The target is an Spx/MgsR family RNA polymerase-binding regulatory protein from a Gammaproteobacteria bacterium.

Target sequence: MTKIYGIRSCDTCRKALAWLASHHIKYEFIDLRADGIDEGLVRRWQKVAGWETLLNKRSITWRKIPPFDREDLNADKACELILSFPTVMKRPVLDNGKQVILGFNGLSYDKLQLK

Starting nanobody, numbered sequentially along the chain: QVQLVESGGGLVQAGGSLRLSCAASGFTFSTYPMRWYRQAPGKEREWVAAISRGGRYIYYADSVKGRFTISRDNAKNTVYLQMNSLKPEDTAVYYCNVLIMDSSGELKDYWGQGTQVTVSA

Modelled complex:
Amino acid sequence: MTKIYGIRSCDTCRKALAWLASHHIKYEFIDLRADGIDEGLVRRWQKVAGWETLLNKRSITWRKIPPFDREDLNADKACELILSFPTVMKRPVLDNGKQVILGFNGLSYDKLQLK
Amino acid sequence: QVQLVESGGGLVQAGGSLRLSCAASGFTFSTYPMRWYRQAPGKEREWVAAISRGGRYIYYADSVKGRFTISRDNAKNTVYLQMNSLKPEDTAVYYCNVLIMDSSGELKDYWGQGTQVTVSA
């Protein structure tokens, strides 16, 4: 079952959902703001994509986090930040058990239709 | 509603110790990092110490390293600041602070009313 994690009002998330619907891909949408993620899930995404890639340093959330919480980052600190402030993570995250795709453009999602 | 209430301030001679407490309510305390700030008369508020949600990561301003210890008790919704070897320049109002993400995804800083620490020469 394809799961997509994000925020419904986010433009990039809406584009991803529209792409999935138009390609007849069944999905479950999970809102990042409402207990939708846990440590195990974040660790999985970090393993696949890397903890640095998972963070969205252009987000409003990132800018509001005090510098001392953002300094000397590592996988463990990044995980703690995401669990405290889920919107610091790139969105959407598509996870179908085999693939993890961060953000959205049509080319990245074309991989979902292989085989 | 979110509330932070500091206590434990007072007058102490240089070289002395104080232990500050901050009781938190109105939010899930164990989800968020907690912080102490201070503001001396005529100066901007400055950061003193921070502790991660689980207590695993602890940070101090250079001016207090080795003298101050931050800790938290998630079962009691309380963060502490043990202040040892106090100096006159530590004289300030000390504030507890938390940054919280609400259900709409908005971030807001919350501050206590502060507790006065006065260190006499």

All structures and binding effects here are model predictions, not experimental measurements.

## Arg35His

The binder's Arg35, in CDR1, lies against target Pro66 and Phe68 and forms a salt bridge with Asp69. What happens with histidine in its place?

Predicted affinity increases, and this mutant becomes the parent, the design that receives the next swaps. His35 hydrogen-bonds to target Asp69, which binder Pro33 now touches too. A compact polar ring may fit here better than a long charged chain.

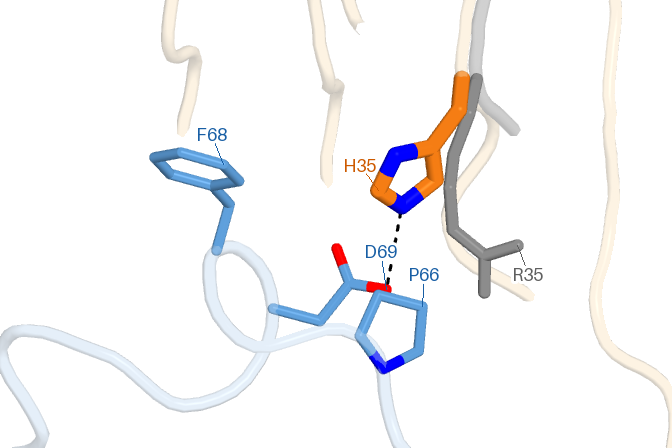
Arg35His beside target Pro66, Phe68 and Asp69, with the old side chain gray, the new one orange and target residues blue. Each close-up shows one of several predicted models, with close polar atoms joined by dashes; the description keeps to bonds found in a majority of the models.

## Tyr59Trp

Tyr59, in the binder's CDR2, hydrogen-bonds to target Lys77. How does a larger aromatic fare?

The mutant is far less likely to bind, by the model, and is dropped. Trp59 reaches target Phe68 and Asp69, but the bond to Lys77 disappears and binder His35 sits less closely against Asp69. The double ring may be too bulky.

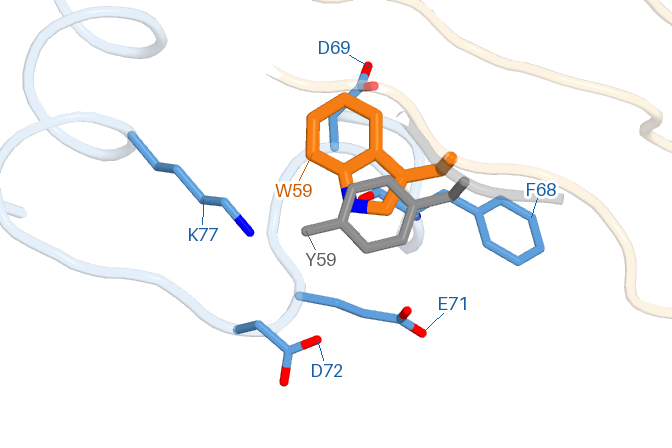
Tyr59Trp with target Phe68, Asp69 and Lys77.

## Ser104Ala

In CDR3, the backbone of Ser104 hydrogen-bonds to target Arg33. Does the serine's hydroxyl matter?

Predicted affinity is essentially unchanged, so the parent stays. Ala104 only grazes target Arg33, suggesting that neither the hydroxyl nor the backbone bond contributes much.

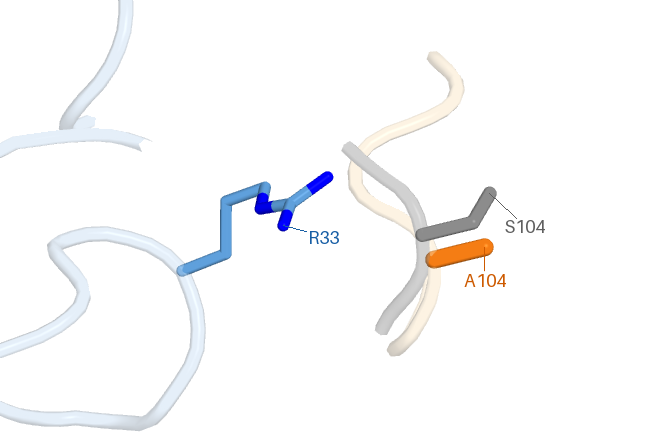
Ser104Ala near target Arg33.

## Pro33Lys + Leu107Ser

The binder's Pro33 (CDR1) rests on target Asp69 and Phe85, while Leu107 (CDR3) meets Thr61, Lys64 and Phe85. What if both become polar?

Predicted affinity falls sharply, and the pair is discarded. The model finds no reliable docking arrangement. Stripping nonpolar cover from target Phe85 is a plausible cause, though neither swap can be singled out.

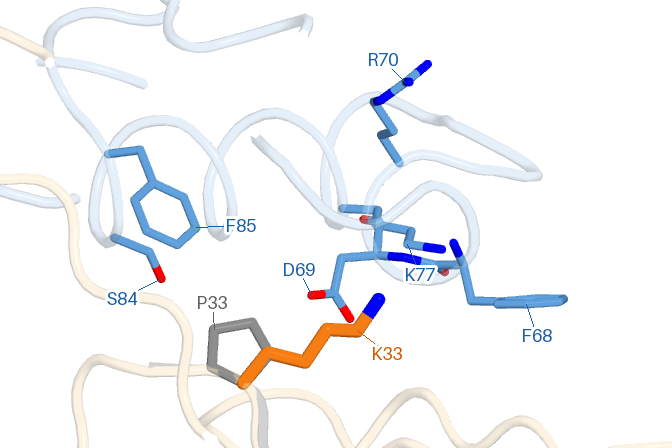
Pro33Lys, overlaid on the parent's pose, with target Asp69 and Phe85.

## Tyr57Asn

Tyr57, in CDR2, lies along target Lys77 and Glu80. What does a small amide do there?

By the model, binding becomes less likely, and the tyrosine stays. Asn57 still touches target Lys77 and hydrogen-bonds to Glu80, but binder Arg56 loses its salt bridge to Asp76. The ring probably offers a broad surface that a hydrogen bond cannot replace.

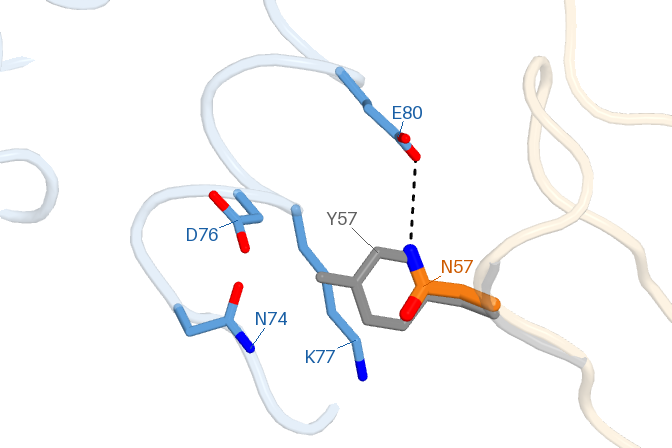
Tyr57Asn with target Asp76, Lys77 and Glu80.

## Gly54Ser

Gly54, also in CDR2, only brushes target Glu80. What follows from giving it a side chain?

This mutant is more likely to bind, by the model, and becomes the parent. Ser54 hydrogen-bonds to target Glu80 through both backbone and hydroxyl, and binder Tyr57 gains a bond to Asp76. A small donor suits a carboxylate and may help seat the loop.

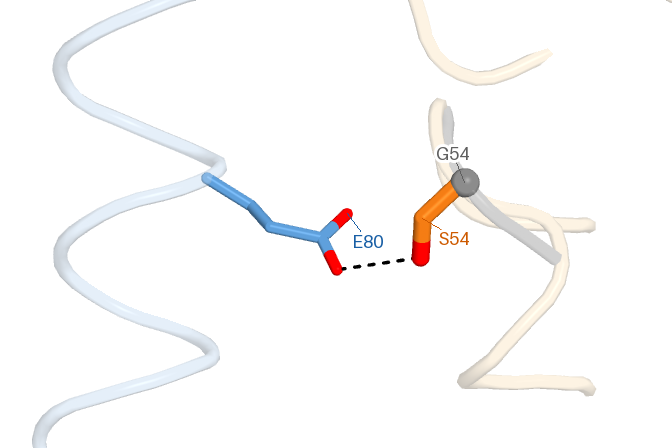
Gly54Ser beside target Glu80.

## Tyr59Met + Ser104Arg

The binder's Tyr59 now leans on target Lys77 as well as bonding to it, and Ser104 has its backbone bond to target Arg33. How do methionine and arginine compare?

Predicted affinity rises, and both swaps enter the parent. Met59 leaves target Lys77 for Phe68, which the binder's framework Tyr37 now also touches. Arg104 keeps the backbone bond. Flexible methionine may fit around Phe68 better than tryptophan, though this pair alone cannot assign credit.

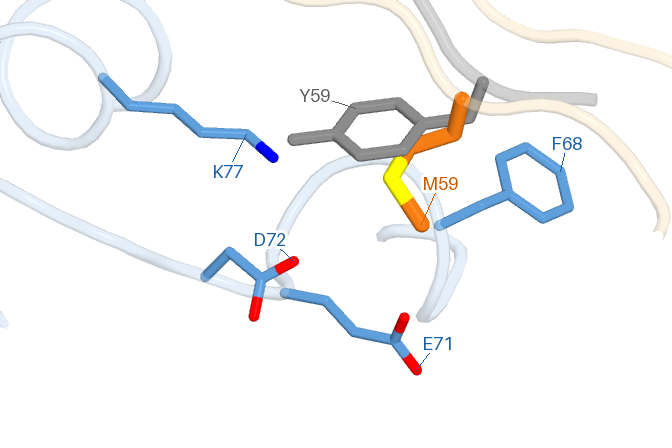
Tyr59Met with target Phe68 and Lys77.

## Tyr32Phe + Met59Tyr

Tyr32, in CDR1, sits against target Ser84 and Phe85, and Met59 against Phe68. What if the first loses its hydroxyl and the second returns to tyrosine?

Predicted affinity decreases, so neither swap is kept. Phe32 holds the same contacts, and Tyr59 regains target Lys77. However, binder positions 35, 37, 50 and 59 all let go of target Phe68, which may explain the decline.

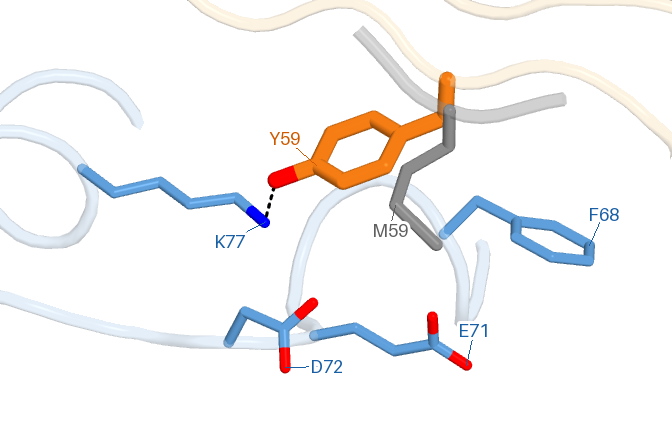
Met59Tyr with target Phe68 and Lys77.

## Ser52Lys + Leu99Thr

Ser52 (CDR2) hydrogen-bonds to target Glu80, and Leu99 (CDR3) touches Phe85. What do lysine and threonine bring?

The model makes this mutant much less likely to bind, and the parent stands. Lys52 turns to target Lys77 and the backbone of Asp69, while Thr99 meets Pro66. Binder Tyr37 and Ala50 also leave Phe68. Either swap, or both, could be unsettling the interface.

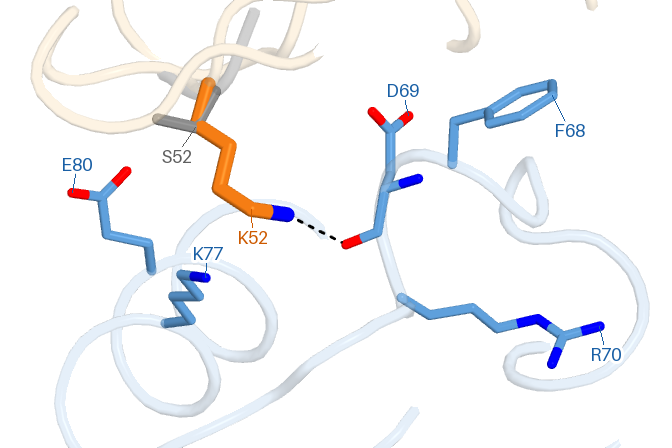
Ser52Lys with target Asp69, Lys77 and Glu80.

## Tyr32Asn

The binder's Tyr32 covers target Ser84 and Phe85. How does asparagine serve here?

Predicted affinity drops steeply, and the swap is rejected. Asn32 scarcely reaches either residue, and binder contacts with target Phe68 and Glu80 thin out too. An aromatic ring against Phe85 appears to steady the wider interface.

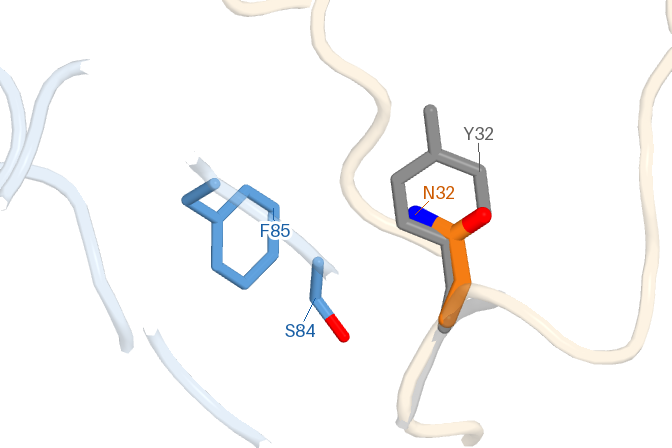
Tyr32Asn with target Ser84 and Phe85.

## Tyr57Ser

In this parent, Tyr57 spans target Asp76, Lys77 and Glu80 and hydrogen-bonds to Asp76. Is a hydroxyl on a short side chain enough?

The mutant is less likely to bind, by the model, and is set aside. Ser57 touches only target Lys77, while binder Arg53 loses its backbone bond to Glu80 and Met59 leaves Phe68. Serine seems to lack the necessary reach.

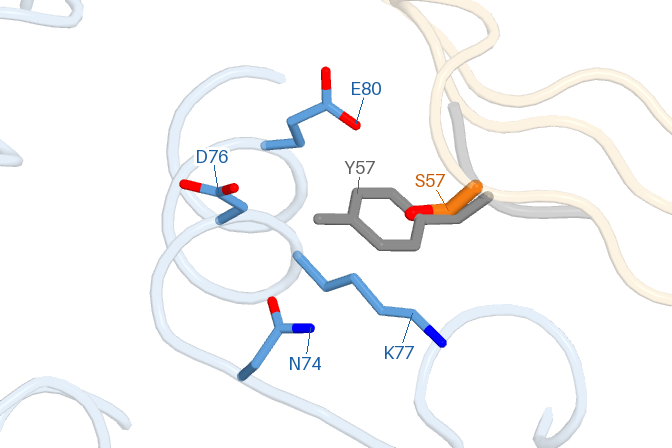
Tyr57Ser with target Asp76, Lys77 and Glu80.

## Tyr57Pro + Gly105Ser

Tyr57 stretches across target Asp76, Lys77 and Glu80, whereas Gly105, in CDR3, just skims target Arg33. What happens when both loops are made less flexible?

A large decrease in predicted affinity leaves the parent in place. Pro57 makes no lasting contact, and Ser105 only brushes target Ile7, Arg33 and Thr87. Losing the tyrosine probably contributes, given the other swaps at 57, but Ser105's share is unknown.

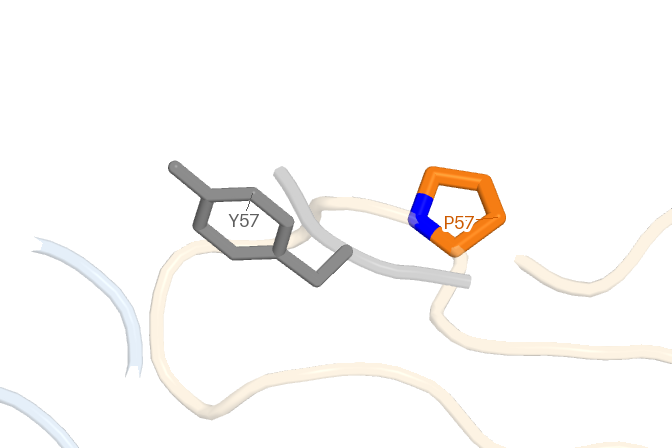
Tyr57Pro, with the parent overlaid on the mutant's pose and no target residue near enough to draw.

## Tyr32Phe

Tyr32 rests on target Ser84 and Phe85. What does removing its hydroxyl do on its own?

Predicted affinity holds about level, and the parent is retained. Phe32 keeps both contacts, so the ring seems to be what counts. This also points to Met59Tyr as the likely cost in the earlier pair.

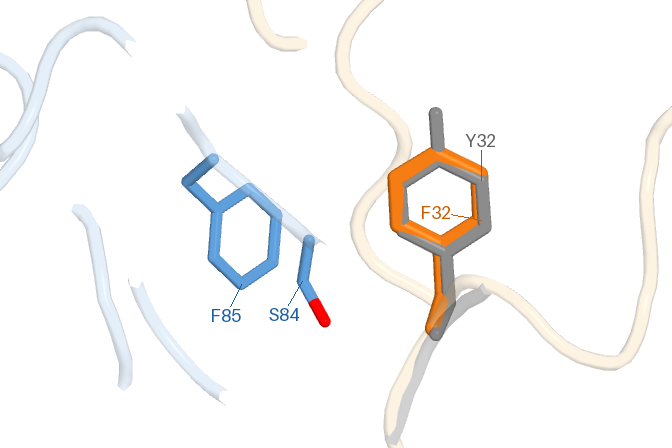
Tyr32Phe with target Ser84 and Phe85.

## Pro33Leu + Met101Val

The binder's Pro33 touches target Asp69 and Phe85, and Met101 (CDR3) extends over Phe85, Pro86 and Thr87. Can other nonpolar residues stand in?

Binding is far less likely, by the model, and the mutant is dropped. No dependable pose emerges. Shape probably matters around target Phe85 as well as hydrophobicity, though the two swaps cannot be separated.

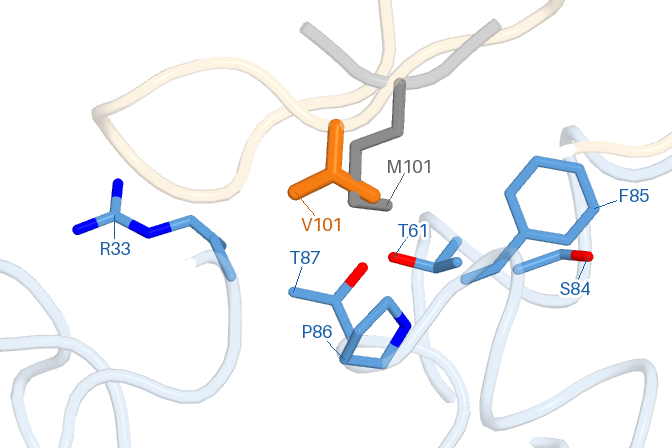
Met101Val with target Phe85, Pro86 and Thr87.

## Tyr57Ala

Tyr57 bonds to target Asp76 and lies along Lys77 and Glu80. How does a lone methyl group compare?

Predicted affinity decreases greatly, so tyrosine remains. Ala57 keeps only target Lys77, and binder Tyr37 and Ala50 slip off Phe68. The tyrosine may help position neighboring parts of the binder.

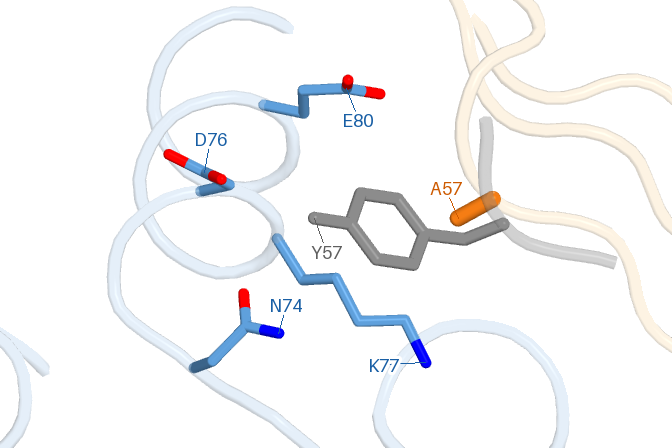
Tyr57Ala with target Asp76, Lys77 and Glu80.

## Ser103Leu

Ser103, in CDR3, makes only glancing contact with target Arg33. What does a larger, nonpolar side chain change?

The mutant is about as likely to bind as the parent, by the model, and is not adopted. Leu103 is just as marginal a contact, probably because it sits at the edge of the interface.

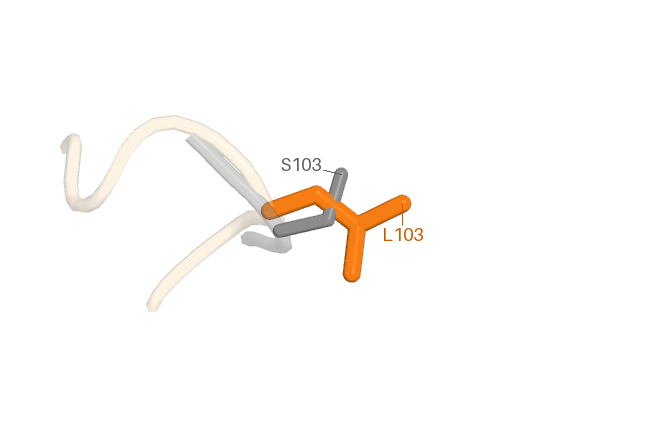
Ser103Leu, with no target residue near enough to draw.

## Arg104Ser

The backbone of the binder's Arg104 bonds to target Arg33. What happens on returning to serine?

Predicted affinity stays much the same, and the parent keeps arginine. Ser104 makes the same backbone bond, suggesting that Tyr59Met supplied the gain when it arrived with Ser104Arg.

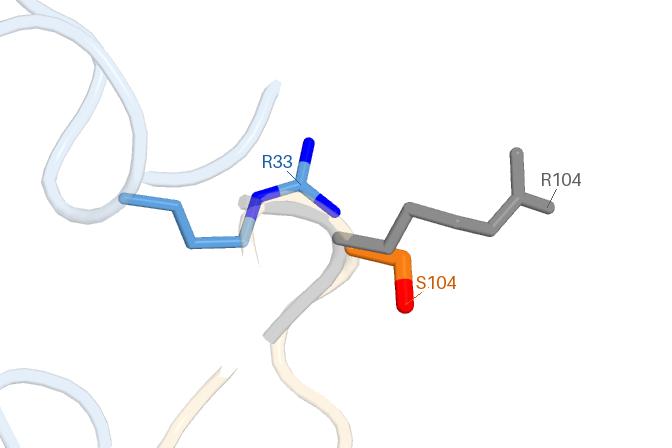
Arg104Ser near target Arg33.

## What this target wants

The best design carries Arg35His + Gly54Ser + Tyr59Met + Ser104Arg. By the model, it is far more likely to bind than the starting nanobody, and its interface is predicted with confidence.

Final sequence: QVQLVESGGGLVQAGGSLRLSCAASGFTFSTYPMHWYRQAPGKEREWVAAISRSGRYIMYADSVKGRFTISRDNAKNTVYLQMNSLKPEDTAVYYCNVLIMDSRGELKDYWGQGTQVTVSA

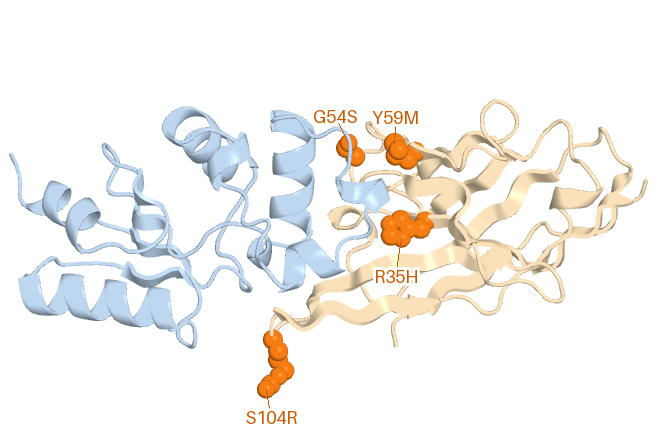
The final complex, with the target pale blue, the binder pale orange and side chains that differ from the start as orange spheres.

The predictions favor close nonpolar cover for two target phenylalanines. Phe85 takes an aromatic ring at binder position 32, either tyrosine or phenylalanine, alongside Pro33, Leu99, Met101 and Leu107. Those last residues were changed only in pairs, so their individual importance is uncertain. Target Phe68 is surrounded by binder His35, Tyr37, Trp47, Ala50 and Met59, with histidine also bonding to target Asp69.

Along the target helix bearing Asp76, Lys77 and Glu80, the predictions favor small hydrogen-bond donors, as in binder Ser52 and Ser54, and the long reach of Tyr57. Binder Arg56 adds salt bridges to both acidic residues. Binder positions 103 and 104, near target Arg33, tolerate every swap tried.

The changes to avoid, by the model, are shrinking Tyr57, removing the ring at 32, putting tryptophan at 59, and remodeling the binder's cluster around target Phe85.